# Swapping side chains on a nanobody against a bacterial acylphosphatase

A helix and the β-strand beside it form the surface that this nanobody covers on a bacterial acylphosphatase. The patch mixes hydrophobic side chains, charged ones and exposed backbone.

Target sequence: MTRKAVLARVSGRVQGVGFRYFTLQSAQKLGVTGYVRNLPDGSVEAFIQGEAGSVEACLVALGRGPSFSHVDRVEITEADIAEDHPTFRIR

Starting nanobody: QVQLQESGGGLVQAGGSLRLSCAASGTIASIFIMGWYRQAPGKEREFVATISYSGITDYADSVKGRFTISRDNAKNTVYLQMNSLKPEDTAVYYCAVYASTPENPGTYYRYWGQGTQVTVSS

Structure prediction before any mutation:
């Protein structure tokens, strides 16, 4: 019922380890939309929107990350729903 | 600074049970995710279970139905109830949390405990 959007920045050993693909698979399974991309500083940014429980579950998955990753930090900022993200994409 | 203290490890026969605890202390604004990982000799550290602040759980397939994670938010403590233990569960178990401080409450850092040994004899 309640829809929510967040912008998450994930830091650590998170690039070059399949993190973006892991995020895409998690988002598709949970039915959330948005994007994931690598940032120049070595972190991964994910914009995640959908039902509040699904967004929380996606954030839990990001905190775990794929097998070869190591997540040191997650910065979470509330965001507005963005109608220009009808699916979840790697950017 | 956040400190994690694990307890509850030990030696147990196969089929037995143990309950692990991990208390977080220090300068904490909030704790987003708490969880357990384990590392057996010669293997990489592997995910066991996590629990979010609202109680959303996730488990490794190898422990589903046997392990139960829970948390007490008032005590900043996470628990792992381990039932039907098998020799392959032998490992050092590490507590991990994502916690923020009052100085930057929107940013969660991952903190690790020192680990507690669980040994399951056949």
């Amino acid at each position: 019922m309640t829809r929510k959007a967040v912008l998450a920045r994930v830091s650590g050993r998170v690039q070059g380890v399949g993190f973006r693909y892991f995020t895409l698979q998690s988002a598709q399974k949970l039915g959330v939309t948005g994007y994931v991309r690598n940032l120049p500083d070595g972190s991964v940014e994910a914009f995640i929107q959908g039902e509040a429980g699904s967004v929380e579950a996606c954030l839990v998955a990001l905190g775990r990350g794929p097998s070869f990753s190591h997540v040191d930090r997650v910065e979470i900022t509330e965001a507005d729903i963005a109608e220009d993200h009808p699916t979840f994409r790697i950017r | 600074q956040v400190q994690l203290q694990e307890s509850g490890g030990g030696l147990v026969q196969a089929g037995g049970s143990l309950r692990l605890s991990c208390a977080a202390s220090g300068t904490i604004a909030s704790i987003f995710i708490m969880g357990w990982y384990r590392q057996a000799p010669g293997k990489e550290r592997e995910f066991v279970a996590t629990i979010s602040y609202s109680g959303i759980t996730d488990y490794a397939d190898s422990v589903k139905g046997r392990f139960t994670i829970s948390r007490d938010n008032a005590k900043n403590t996470v628990y792992l109830q381990m039932n039907s233990l098998k020799p392959e569960d032998t490992a050092v178990y590490y507590c991990a949390v994502y916690a923020s401080t009052p100085e930057n409450p929107g940013t969660y850092y991952r903190y690790w405990g020192q680990g507690t040994q669980v040994t399951v004899s056949s």

Every structure here, and every gain or loss in binding, is a computational estimate rather than a measurement. Numbering runs sequentially along each chain, not by an antibody scheme. Target residues are always labelled as such, and all others belong to the nanobody. Each candidate is made from and compared with the parent, the best design so far.

## I56E and Y109F

Does the candidate with I56E and Y109F bind more strongly than the parent, or more weakly? Far more weakly, by prediction.

In CDR2, I56 packs against target E56. The new glutamate touches target G53 but sits near that same acid, so repulsion is a likely cause. In CDR3, F109 keeps the tyrosine's contact with target R73, though neither swap is tested alone.

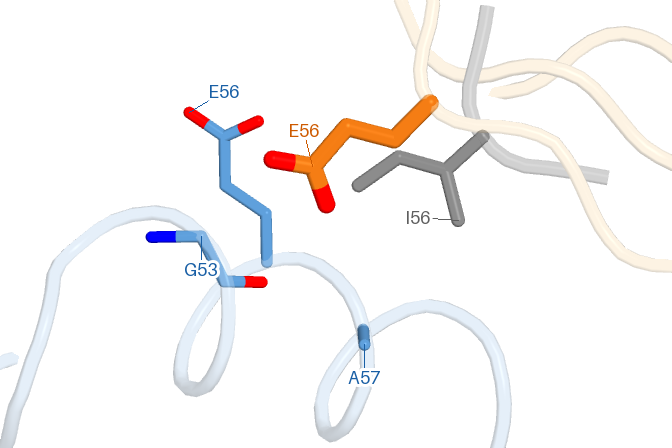
I56E beside target G53, E56 and A57, with the old side chain gray, the new one orange and target residues blue. In every panel, a dashed line is a polar contact in that particular model; some don't hold up in repeat predictions, and the text doesn't count them.

## S100P

Could S100P weaken the interaction? Yes, it is predicted to.

Neither serine nor proline at this CDR3 position touches the target steadily, and I56 even gains a contact with target G53. The contacts do not explain the loss, though proline may restrict the loop's shape.

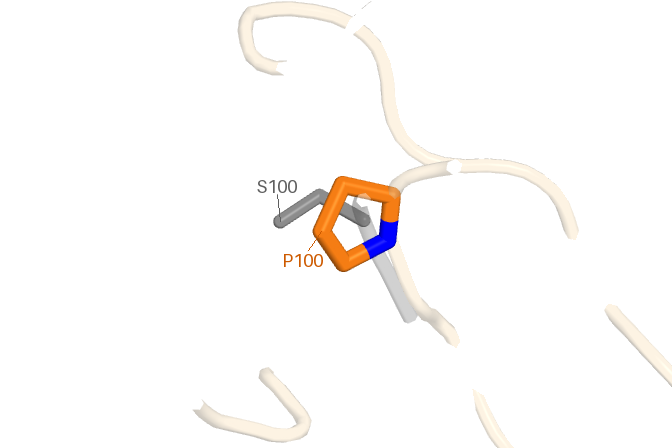
S100P, with the old binder laid onto the new pose and no target residue near enough to draw.

## D58Y and R110I

Will the target be held less tightly after D58Y and R110I? Yes, in the model.

In CDR2, D58 trades its salt bridge with target R64 for tyrosine packing on target L30 and A57. In CDR3, position 110 loses its backbone pairing with target D72 and lies against target R73 and V74. The new packing apparently fails to repay the lost polar bonds, but either swap could be responsible.

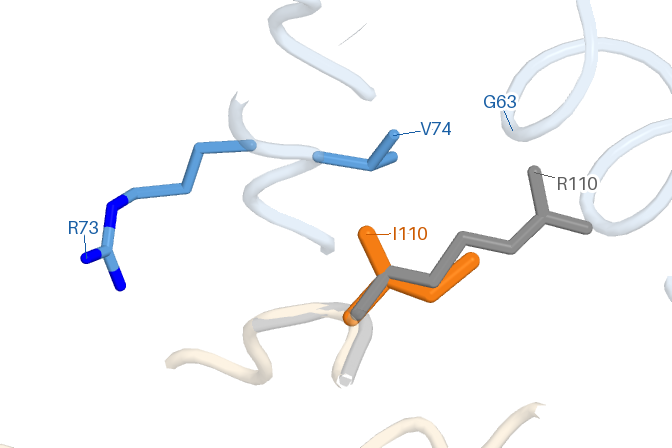
R110I near target G63, R73 and V74, with the old binder laid onto the new pose.

## Y108V

Is the Y108V candidate a stronger binder or a weaker one? A much weaker one is predicted.

Y108 in CDR3 pairs its backbone with target V74 and packs on target I76. Valine still touches that isoleucine, but its backbone bond moves there too. The small side chain may cover the strand less well than the ring.

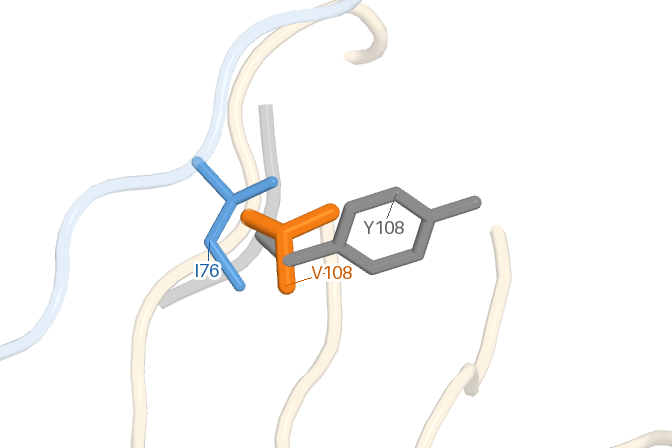
Y108V at target I76, with the old binder laid onto the new pose.

## I56L

Might I56L weaken binding? Unlikely; it is expected to strengthen it.

Leucine keeps the contact with target E56 and also reaches target A57. Branching farther from the backbone may let it fit the helix better. I56L is carried forward.

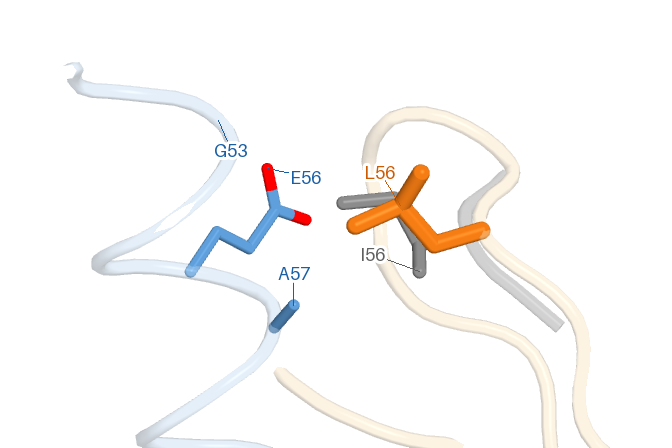
I56L beside target G53, E56 and A57.

## L56K and R110D

Do L56K and R110D loosen the hold on the target? Yes, the predicted loss is large.

In the parent, L56 rests on target E56 and A57, while R110 hydrogen-bonds to the backbone of target G63, V71 and D72. The candidate cannot be placed reliably, so its contacts are unknown. Aspartate would be a poor partner for backbone carbonyls and an acidic neighbor, but the swaps are not separated here.

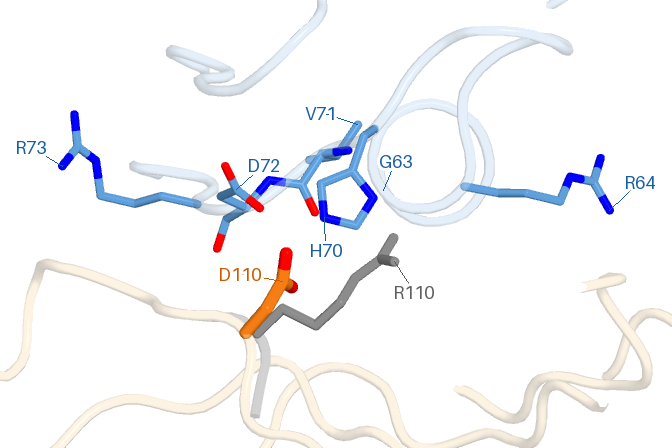
R110D near target G63, V71 and D72, with the variant laid onto the parent's pose.

## S54M

Which way does S54M move binding? Toward a far weaker computed interaction.

The CDR2 serine hydrogen-bonds to target E56, whereas methionine only leans on it. A nonpolar side chain probably deprives that carboxylate of a useful partner.

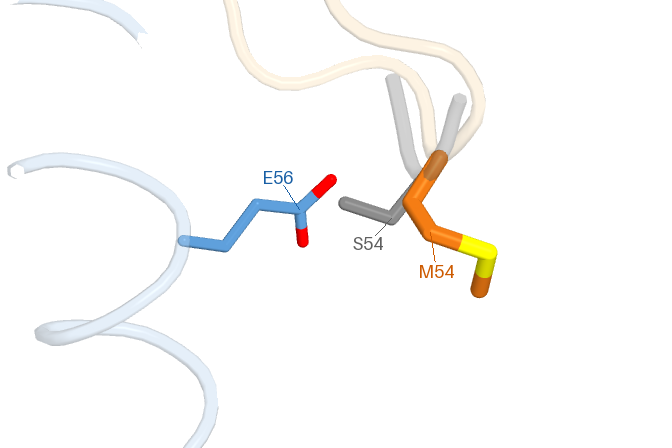
S54M next to target E56.

## F32Y and S52G

Could F32Y and S52G weaken the interaction? Probably not; the model has them strengthening it.

In CDR1, Y32 keeps the phenylalanine's contacts with target L59 and I76 and adds target K4 and E56. In CDR2, glycine gives up the hydrogen bond from S52 to target E56 and hardly meets that residue.

The nanobody shifts, bringing I33 against target E56 and L59, and T50 against target V60. Losses include the salt bridge from D58 to target R64 and the contact of L56 with target A57. A better seat on the helix may outweigh them, though neither swap can take sole credit. Both are carried forward.

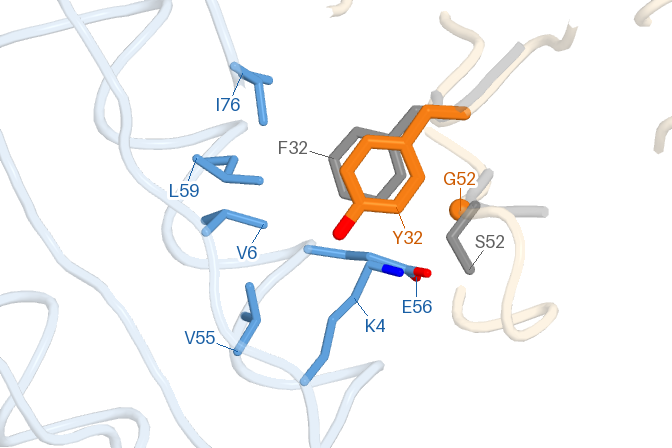
F32Y and S52G around target K4, E56, L59 and I76, with the old binder laid onto the new pose.

## S54A and T107Y

Will binding be less tight with S54A and T107Y? Yes, far less tight in the prediction.

S54 now bonds to target E56 through both side chain and backbone, while alanine scarcely reaches it. In CDR3, T107 packs on target E75 and hydrogen-bonds to target T77. Tyrosine touches both without the bond, and Y109 loses its bond to target E75. Either set of polar losses could matter.

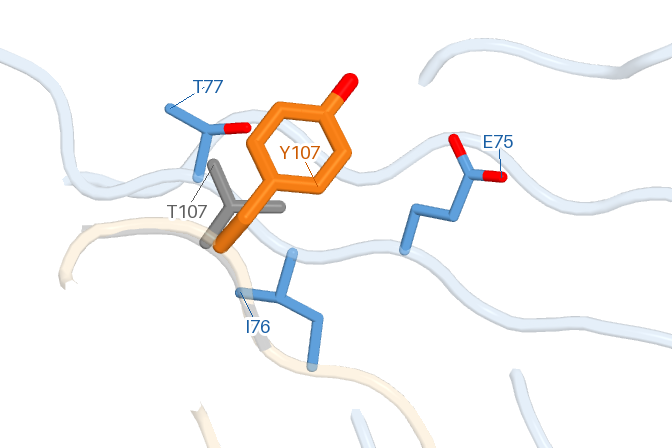
T107Y along target E75, I76 and T77.

## T107I

Does T107I make a stronger binder or a weaker one? A weaker one, as computed.

Isoleucine is β-branched like threonine and still packs on target E75, but it cannot hydrogen-bond to target T77. This points to the hydroxyl as the useful feature.

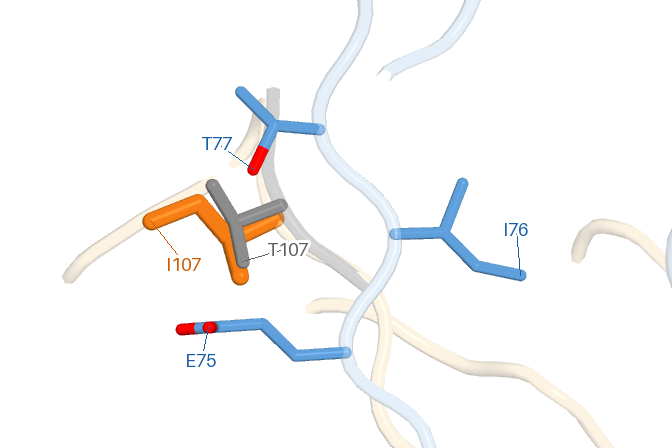
T107I beside target E75, I76 and T77.

## S54R

Might S54R weaken the interaction? Yes, that is the prediction.

Arginine could in principle pair with target E56, yet it finds no lasting contact, and the serine's bonds disappear. Opposite charge seems insufficient without the right geometry.

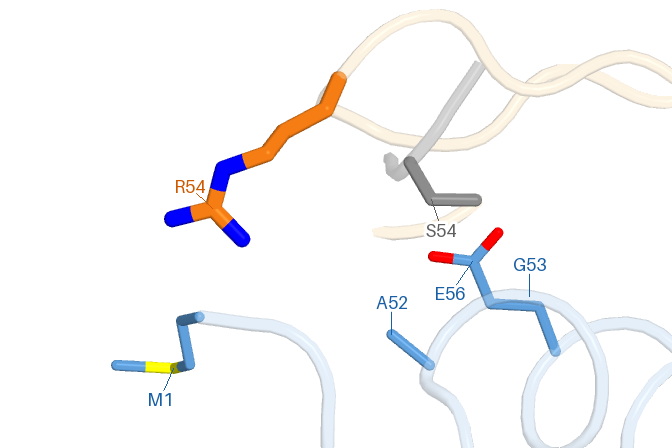
S54R near target A52, G53 and E56.

## Y108D

Is the target bound less tightly after Y108D? Yes, the modelled drop is large.

In this parent, Y108 pairs its backbone with target I76, while also packing on and hydrogen-bonding to target E78. Aspartate retains only the backbone pairing, and Y109 loses its bond to target E75. As with valine, losing the ring appears costly, and the nearby glutamate may repel the new acid.

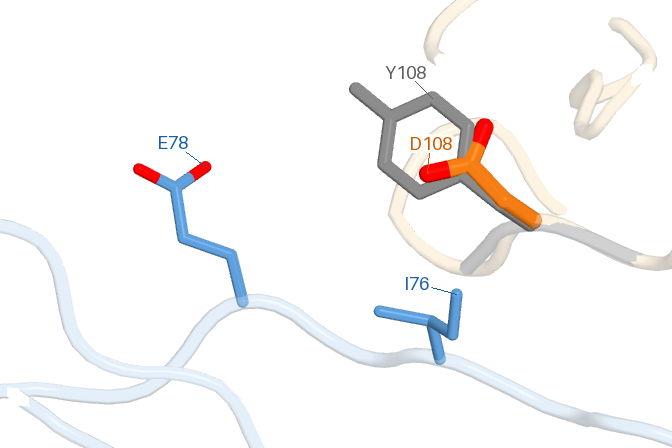
Y108D beside target I76 and E78.

## Y32H

Which describes the Y32H candidate, stronger or weaker than the parent? Much weaker, by prediction.

Histidine hydrogen-bonds to target K4 and still touches target E56, but loses the tyrosine's packing on target L59 and I76. That hydrophobic contact, spanning helix and strand, appears worth more than the new bond.

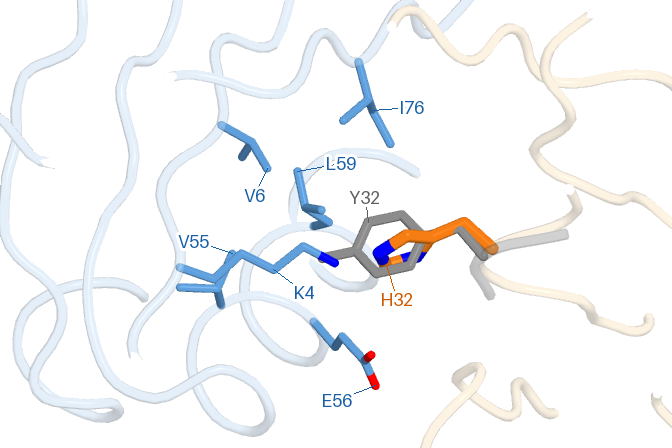
Y32H among target K4, E56, L59 and I76.

## S54P and T107V

Could S54P and T107V weaken binding? Yes, they are expected to weaken it greatly.

Proline has neither a hydroxyl nor a backbone NH to offer target E56. Valine stays on target E75 but loses the bond to target T77. The bonds from G106 to target E78 and from Y109 to target E75 also vanish. Both ends of the interface suffer, so the blame cannot be divided.

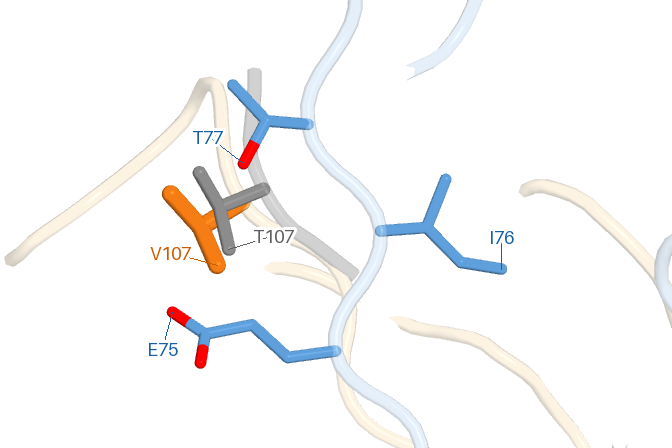
T107V against target E75, I76 and T77.

## S54D and Y108D

Will S54D and Y108D leave the target less tightly bound? Yes, much less, according to the model.

No trustworthy arrangement of the complex emerges. In the parent's pose, the aspartates would replace hydrogen-bond partners of target E56 and E78 with like charges. Y108D alone already brings a large predicted loss, so the share of S54D is unknown.

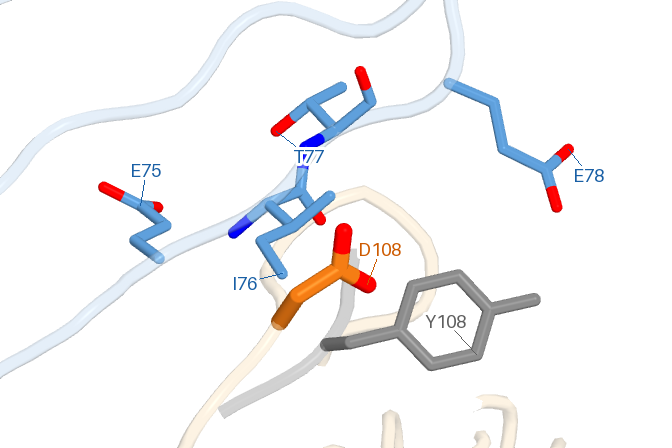
Y108D along target E75 to E78, with the variant laid onto the parent's pose.

## L56K

Does L56K on its own give a stronger binder or a weaker one? A stronger one is predicted.

Lysine packs on target G53 just as leucine does, so the contacts do not explain the gain. Its charge may suit the nearby target E51 and E56, although no salt bridge appears. This casts suspicion on R110D in the earlier pairing, which had a different parent. L56K is carried forward.

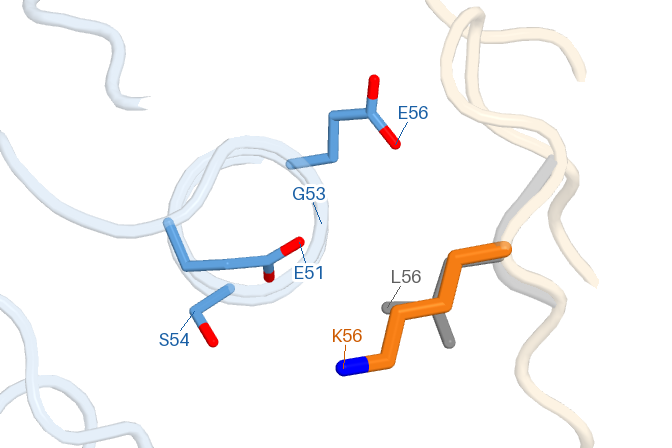
L56K near target E51, G53 and E56.

## S54N

Could S54N weaken the interaction? Yes, the computed binding is weaker.

Although polar, asparagine makes no steady contact in place of the serine's bonds to target E56. K56 gains a salt bridge with target E51, but Y109 and R110 lose bonds to target E75 and V71, respectively. The site seems to need serine's short reach as well as polarity.

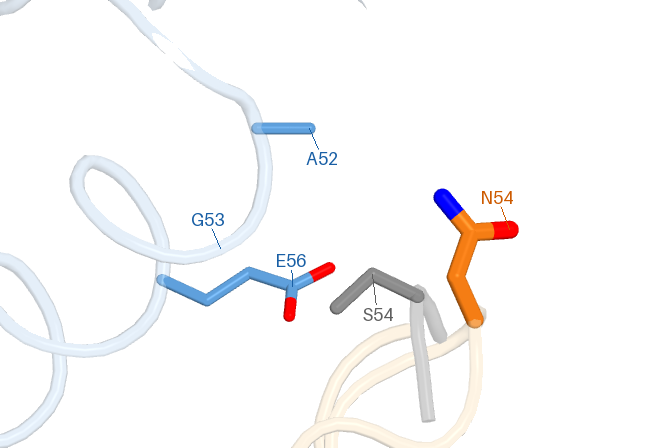
S54N near target A52, G53 and E56.

## S54V and Y98D

Is the hold looser after S54V and Y98D? Yes, by prediction.

Valine keeps the backbone bond to target E56 but lacks the hydroxyl. In CDR3, Y98 lies on target V74 and I76, which aspartate only grazes. Framework F47 and CDR2 T50 also leave target V60. New polar contacts, including a salt bridge from E44 to target R13, apparently do not compensate, and neither swap is isolated.

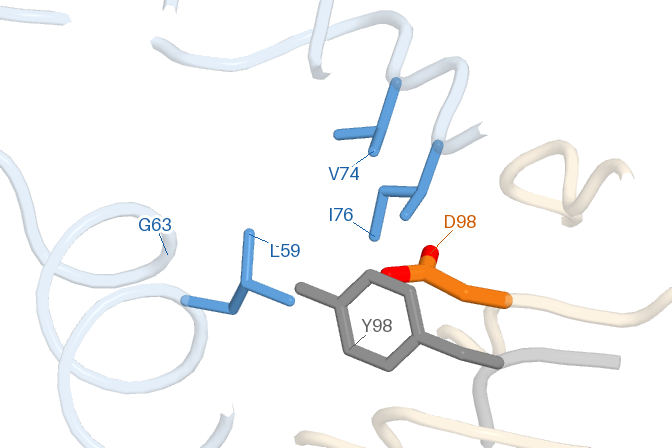
Y98D near target L59, G63, V74 and I76.

## The resulting nanobody

The best design carries F32Y, S52G and I56K, the last by way of leucine. It is predicted to bind far better than the starting nanobody, with a confidently modelled interface.

Its sequence: QVQLQESGGGLVQAGGSLRLSCAASGTIASIYIMGWYRQAPGKEREFVATIGYSGKTDYADSVKGRFTISRDNAKNTVYLQMNSLKPEDTAVYYCAVYASTPENPGTYYRYWGQGTQVTVSS

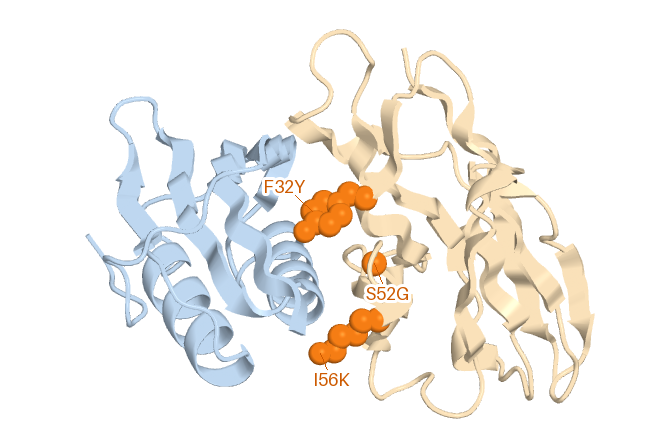
The whole final complex, with the target pale blue, the binder pale orange and side chains that differ from the start as orange spheres.

## What this target wants

The predictions favor hydrophobic cover over the helix and adjoining strand. Y32 spans target L59 and I76, I33 meets target L59 and V60, F47 and T50 rest on target V60, and Y98 covers target V74 and I76. A large aromatic ring appears to suit position 32, where tyrosine arrives together with glycine at 52.

Near the start of the helix, they favor serine at 54 to hydrogen-bond with target E56, and lysine at 56 beside target G53. Every candidate that replaces S54 fares worse.

Along the strand, they favor backbone pairing from G106 and Y108, supported by side chains. These are a hydroxyl at 107 for target T77, tyrosine at 108 for target I76 and E78, and Y109 for target E75. R110 bonds to the backbone of target G63 and V71, though it is never swapped alone.

The predictions argue against acids near this surface's carboxylates, smaller side chains at 32 or 108, proline at 100, and trading well-placed hydroxyls for nonpolar bulk.